Q: The target is a TerB family tellurite resistance protein from Ignavibacteriales.

Target sequence: MFELLREILFGKSGDDRRFGSLEKNEDLKVQIATCALFLEIAKADGEISEQEMLKLVEIMKSTFEIEDEFIEELIELTKADLKKSVSIYEFTSKINETFTQEEKNKILVDLWRLIYVDESLDKYEDFMIKKIAGNLKFEHYQIIEAKLFVKEEMKKNRP

Starting binder: GLSKLQQMRIRNLVMRAARIVERAKKDPNADPRELARTLAEIFRKRMEIARSSAYARDIVRRAFDVIITEAEANGLVSRADYERLAQ

Co-folded model of the target and the binder:
């Protein structure tokens, strides 16, 4: 079954049975790049909180239609790539190659959702989301519109 | 045409359906009607994503034919039940 599905979905490449090789799986590279942007926002002064991790998992599942069993491996691969990376530019560049501007707007909204998990915004998070959004080709008013949209969304979701 | 992200989501959903069938092979309590419903829901969601691309719709149909053939061959679903639910 899986070999025939791989041929239908990807053509005759032999490498799709293994998640974990960045050089051999373009889908995985895009997923890692996206996860890296969210981890950079969440890691402010240290470890990602449990609330932030749950939100990150929710965002990754909805964005890519990936299963729970692969998210742990994806996060570990992303952490390894972050240790090797000198800037977020390689990750935002990969997103620009793959996502439409409308799809990138969803990423921007989800970055604000992750920031506001604890209903606060610190200066590091504010700096990083503006840097990320600039690299994703958003103008300042678009960054602010997404922020306001998320703040209003949170008010509606609170009794 | 579909964006690269939408194509990736289709591939991930097909692989999810395939893994559901593989898990059902190992589950002596697997319910054929529940499995057929689950697979049909995944198929319809993917066809909705692919609705603007005849090429993508063909890929989805071919992939699900493989998945349902495997499930039927293992006695896990009725193809007729699946097809009724997947319309």
């Amino acid at each position: 079954m899986f070999e025939l599905l791989r041929e239908i979905l990807f053509g005759k490449s032999g490498d799709d049975r293994r998640f974990g090789s960045l050089e051999k799986n373009e889908d995985l590279k895009v997923q890692i790049a996206t996860c890296a942007l969210f981890l950079e926002i969440a890691k402010a002064d240290g470890e990602i909180s449990e609330q932030e991790m749950l939100k990150l998992v929710e965002i990754m599942k909805s964005t890519f239609e990936i299963e729970d069993e692969f998210i742990e491996e994806l996060i570990e691969l992303t952490k390894a790539d972050l240790k090797k990376s000198v800037s977020i530019y390689e990750f935002t560049s990969k997103i620009n190659e793959t996502f439409t501007q409308e799809e990138k707007n969803k990423i921007l909204v989800d970055l604000w959702r992750l920031i506001y998990v604890d209903e606060s915004l610190d200066k590091y998070e504010d700096f990083m989301i503006k840097k990320i959004a600039g690299n994703l080709k958003f103008e300042h008013y678009q960054i602010i519109e997404a922020k306001l949209f998320v703040k209003e969304e949170m008010k509606k979701n609170r009794p | 045409g579909l964006s690269k992200l939408q194509q990736m989501r289709i591939r991930n959903l097909v692989m999810r359906a395939a893994r559901i069938v593989e898990r059902a092979k190992k589950d002596p309590n697997a319910d054929p009607r529940e499995l057929a419903r689950t697979l049909a829901e995944i198929f319809r969601k993917r066809m909705e994503i692919a609705r603007s691309s005849a090429y993508a719709r063909d890929i989805v149909r071919r992939a699900f034919d493989v998945i349902i053939t495997e499930a039927e061959a293992n006695g896990l679903v009725s193809r007729a039940d699946y097809e009724r639910l997947a319309q």

A: All structures and effects described here are predicted by computation, and none comes from a binding experiment.

Q: What comes of R11P with E70D? In the binder's first helix, R11 lies against target L9 and F10 and forms a salt bridge with D27. Its third-helix E70 touches target M1.

A: The variant ranks far lower and is dropped. D70 still reaches M1, while P11 meets target F10 and F19, losing L9 and the salt bridge. Proline also disrupts helical hydrogen bonding, making it the likelier cause, though the replacements are not separated.

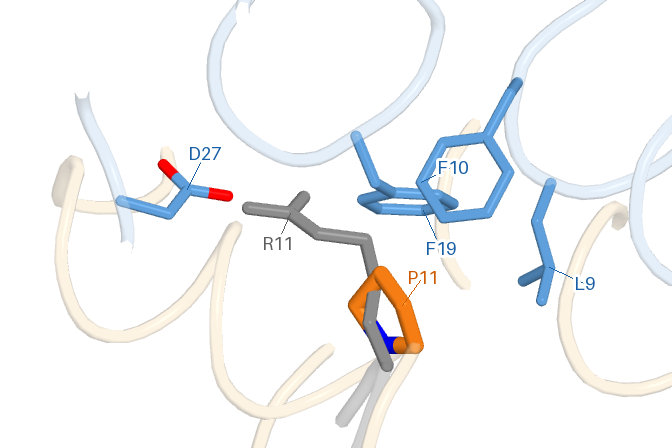
R11P beside target L9, F10, F19 and D27, with the old side chain gray, the new one orange and target residues blue. Here and below, any dashes link polar atoms that lie close in one sampled model; the text follows the consensus of the predictions, so the two can differ.

Q: What about R16D? This first-helix arginine pairs with target E65, hydrogen-bonds to its backbone and touches E67.

A: The rank is about the same, so the starting design stays. D16 gives up E65 and puts a negative charge near E67. New contacts elsewhere, including binder Q7 and Y55 with target F19, may compensate, or the arginine may contribute little overall.

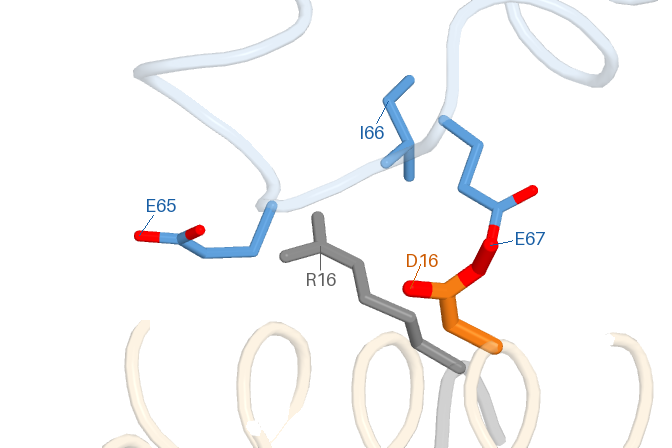
R16D with target E65, I66 and E67.

Q: In the binder's third helix, V66 touches target M1, L4 and L5, and I67 touches that same L5. How do V66I and I67V fare together?

A: Predicted affinity is essentially unchanged, and neither is kept. Both new residues hold the same partners, suggesting that this hydrophobic patch accepts small exchanges among branched side chains.

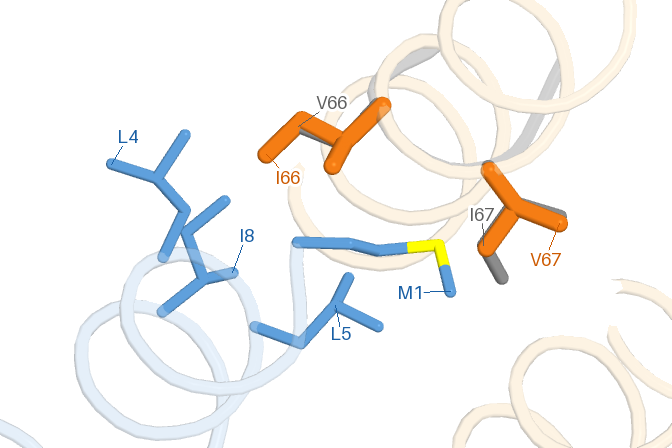
V66I and I67V with target M1, L4, L5 and I8.

Q: Take R9Q with A18G, both in the first helix. R9 hydrogen-bonds to the backbones of target S62 and T63, lies along F64 and pairs with E65. A18 touches target M1 and F2.

A: The variant is level by the score and is set aside. Q9 keeps the T63 hydrogen bond and contact with F64 and E65, while G18 only grazes the target. A neutral hydrogen-bond donor seems adequate at position 9.

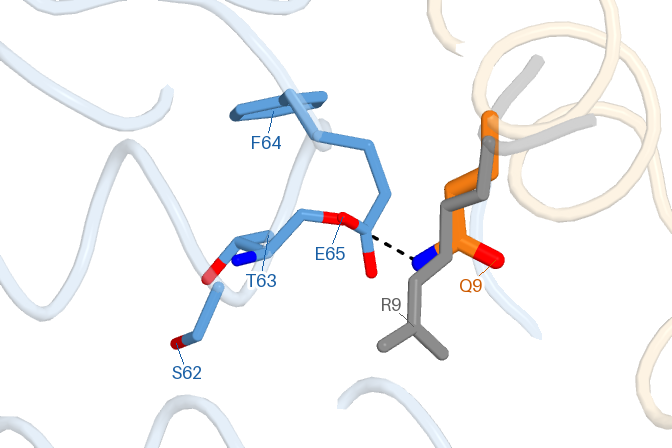
R9Q with target S62, T63, F64 and E65.

Q: And L5Y with N12M? The binder's first-helix L5 sits against target F64, F99 and E103. Its N12 hydrogen-bonds to the F64 backbone and touches E65.

A: The computed effect is neutral, so the starting design remains. Y5 keeps the leucine's partners and adds backbone contacts through hydrogen bonds to target T63 and T98. M12 trades the asparagine's contacts for target Q31. Gains and losses may cancel, or both may be small.

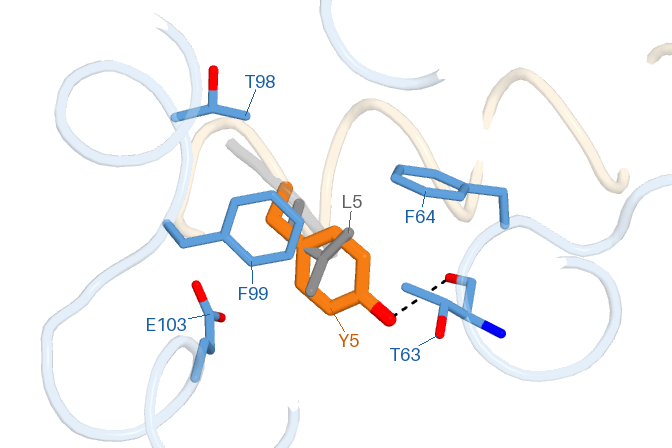
L5Y with target T63, F64, T98, F99 and E103.

Q: What happens with R16A and A63S? Binder R16 engages target E65 and E67, while A63, in the third helix, only brushes target L5 and I8.

A: This pair is computed to be favorable and becomes the best design so far. A16 touches just E67, S63 remains a marginal contact, and binder I59 now meets target I8. Alanine's preference for helices might help, but the contacts offer no clear explanation, and neither replacement can be credited alone.

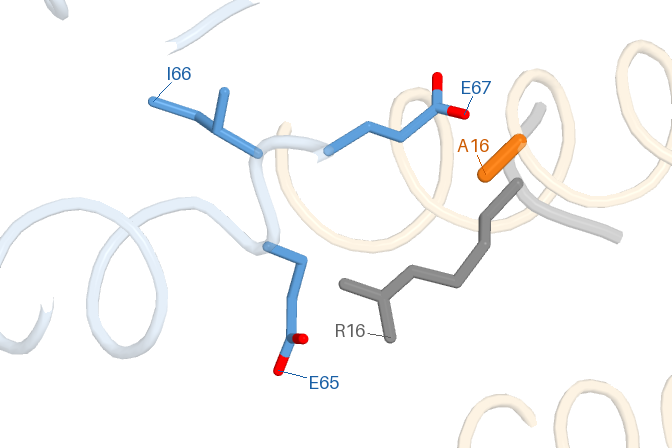
R16A with target E65, I66 and E67.

Q: On that new background, what does I59Y do to the third-helix isoleucine resting on target I8?

A: Predicted affinity is lower, so isoleucine stays. Y59 touches target I8 and L9, but binder N12 loses target E65 and binder V66 loses target M1. The larger ring may nudge the helices out of position.

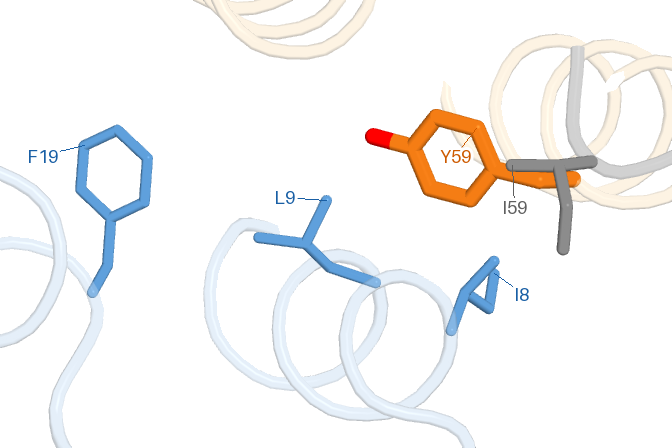
I59Y with target I8, L9 and F19.

Q: K45, in the binder's second helix, forms a salt bridge with target E65. How does K45Q compare?

A: It ties with the best design so far and is not adopted. Q45 has no persistent contact with the target, so that bridge appears dispensable, perhaps because binder R9 also pairs with E65.

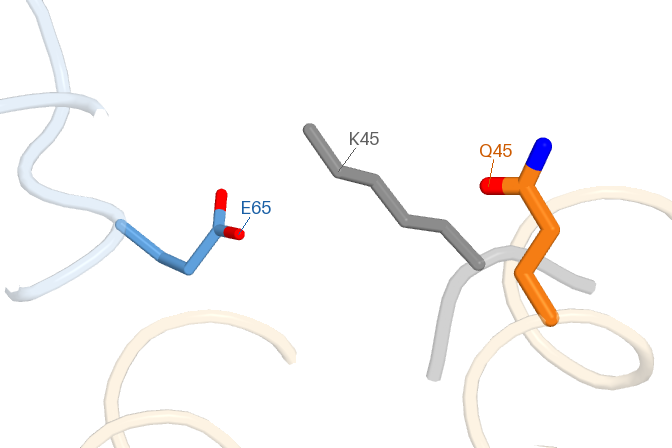
K45Q with target E65.

Q: The binder's first-helix M8 nestles among target D27, V30, Q31 and F64. What is the effect of M8I?

A: The rank hardly moves, and methionine stays. I8 keeps all those partners except Q31, which now hydrogen-bonds to binder N12. Either hydrophobic side chain seems able to cover V30 and F64.

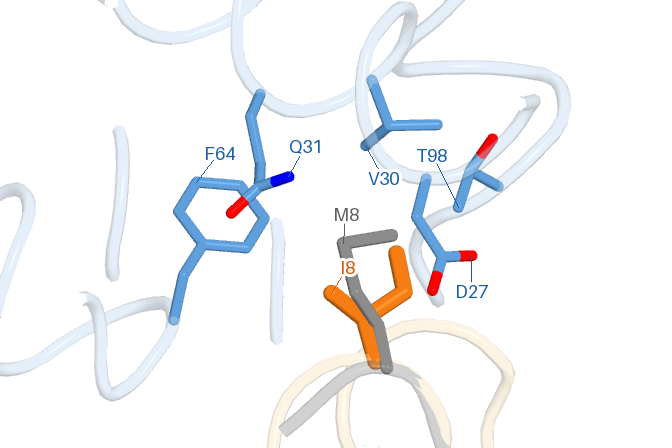
M8I with target D27, V30, Q31, F64 and T98.

Q: What about L5Y alone, replacing the binder leucine beside target F64, F99 and E103?

A: It is comparable by the score and is not carried forward. Tyrosine again adds hydrogen bonds with target T63 and T98, while binder K4 loses its bond to target E97 and binder R9 leaves F64. The site evidently has room for a ring, but the extra contacts bring no net predicted gain.

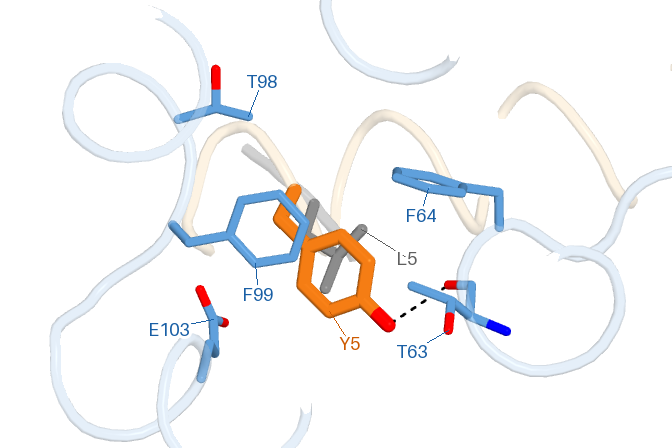
L5Y with target T63, F64, T98, F99 and E103.

Q: K4, at the start of the binder's first helix, hydrogen-bonds to the backbone of target E97 and touches T98. How does K4A do?

A: Predicted affinity holds steady, and the best design so far stands. A4 merely skims T98, so the lysine's contacts probably add little.

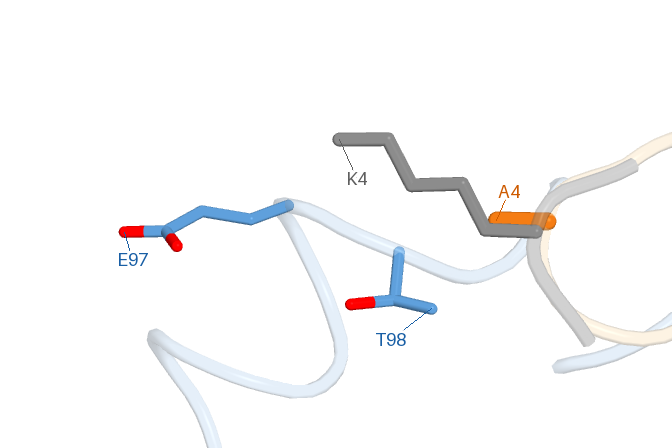
K4A with target E97 and T98.

Q: Consider L5H with R9H. Binder L5 contacts target F64, F99 and E103, and binder R9 runs along T63, F64 and E65, with a backbone hydrogen bond and a salt bridge.

A: The variant is far inferior by the score and is discarded. The prediction cannot place it reliably, so new contacts are unknown. Histidine may be too polar for the phenylalanines at position 5, or poorly shaped to reach the target backbone from position 9. Either or both could be responsible.

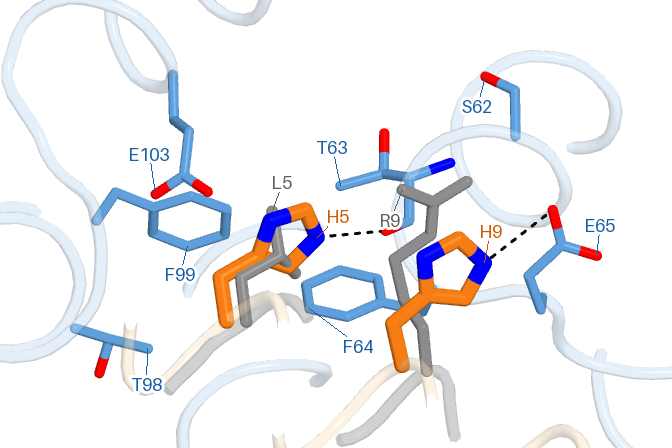
L5H and R9H with target S62, T63, F64, E65, T98, F99 and E103.

Q: How about M8Y with R11S? Binder M8 lies among target D27, V30, Q31 and F64, and binder R11 spans L9, F10 and D27.

A: These are computed to be strongly unfavorable and are dropped, with no trustworthy bound arrangement to inspect. Tyrosine might crowd its site, while serine has neither arginine's reach nor its charge. Both variants replacing R11 fall sharply, which hints at its importance, but each carries another replacement.

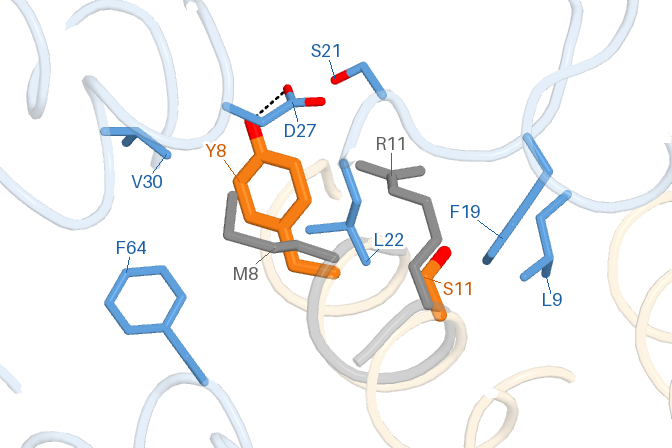
M8Y and R11S with target L9, F19, S21, L22, D27, V30 and F64.

Q: The binder's first-helix Q6 makes only glancing contact with target E103. What does Q6R do?

A: The variant ranks about the same and is left behind. R6 stays just as peripheral, and an opposite charge nearby seems to offer little without a close pairing.

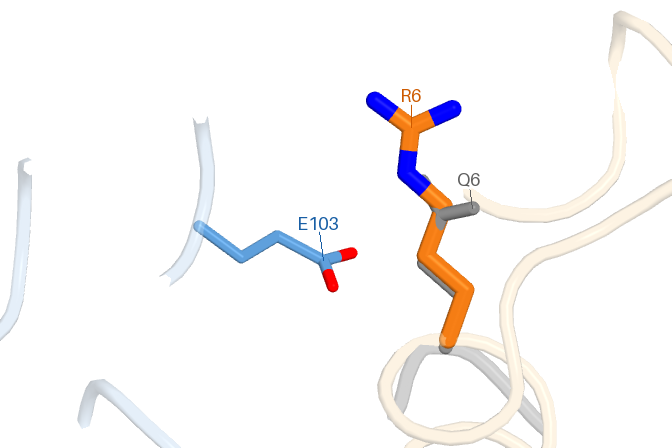
Q6R with target E103.

Q: L13, also in the binder's first helix, leans against target E65. What follows from L13Q?

A: Predicted affinity is higher, and the replacement is kept. Q13 still touches E65 and adds a hydrogen bond to its backbone. Binder R46 takes over from R9 in pairing with E65, and binder N12 shifts from E65 to target I66. An amide probably suits this polar loop better than leucine does.

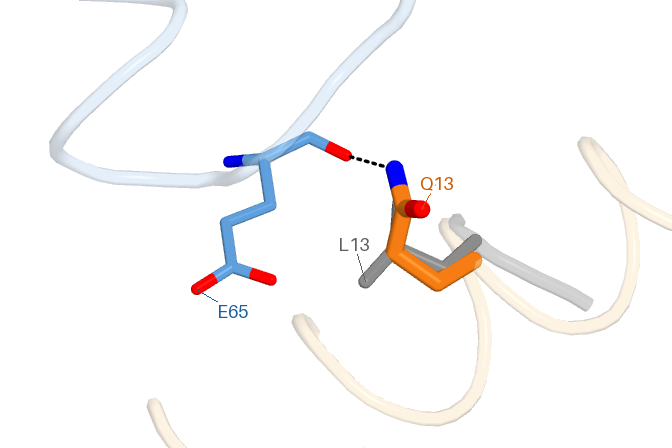
L13Q with target E65.

Q: Which design is best overall?

A: The one carrying L13Q, R16A and A63S, which ranks far higher than the start and has a confidently predicted interface.

Final binder: GLSKLQQMRIRNQVMAAARIVERAKKDPNADPRELARTLAEIFRKRMEIARSSAYARDIVRRSFDVIITEAEANGLVSRADYERLAQ

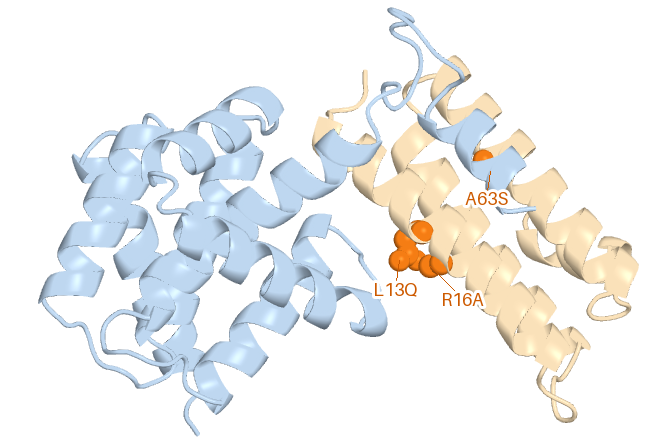
The whole final complex, with the target pale blue, the binder pale orange and side chains that differ from the start as orange spheres.

Q: What does this target want from a binder?

A: The predictions favor a first helix with hydrophobic side chains at the center of its contact face: leucine or tyrosine at 5 against target F64 and F99, and methionine or isoleucine at 8 against V30 and F64. Arginine at 11, reaching target L9, F10 and D27, looks worth keeping. From the third helix, branched residues at 59, 66 and 67 cover target M1, L4, L5 and I8.

Along target T63 to E65, the predictions favor side chains that hydrogen-bond to the backbone: arginine or glutamine at 9, and especially glutamine at 13. Positive charge at binder positions 4, 16 and 45 appears optional, and adds nothing at 6. Alanine at 16 and serine at 63 are supported only as a pair. Binder M15 covers target F2, L5 and L9, and binder R19 and R23 pair with target E67, though none of these is varied.

The predictions argue against tyrosine at 59, and strongly against R11P with E70D, L5H with R9H, and M8Y with R11S.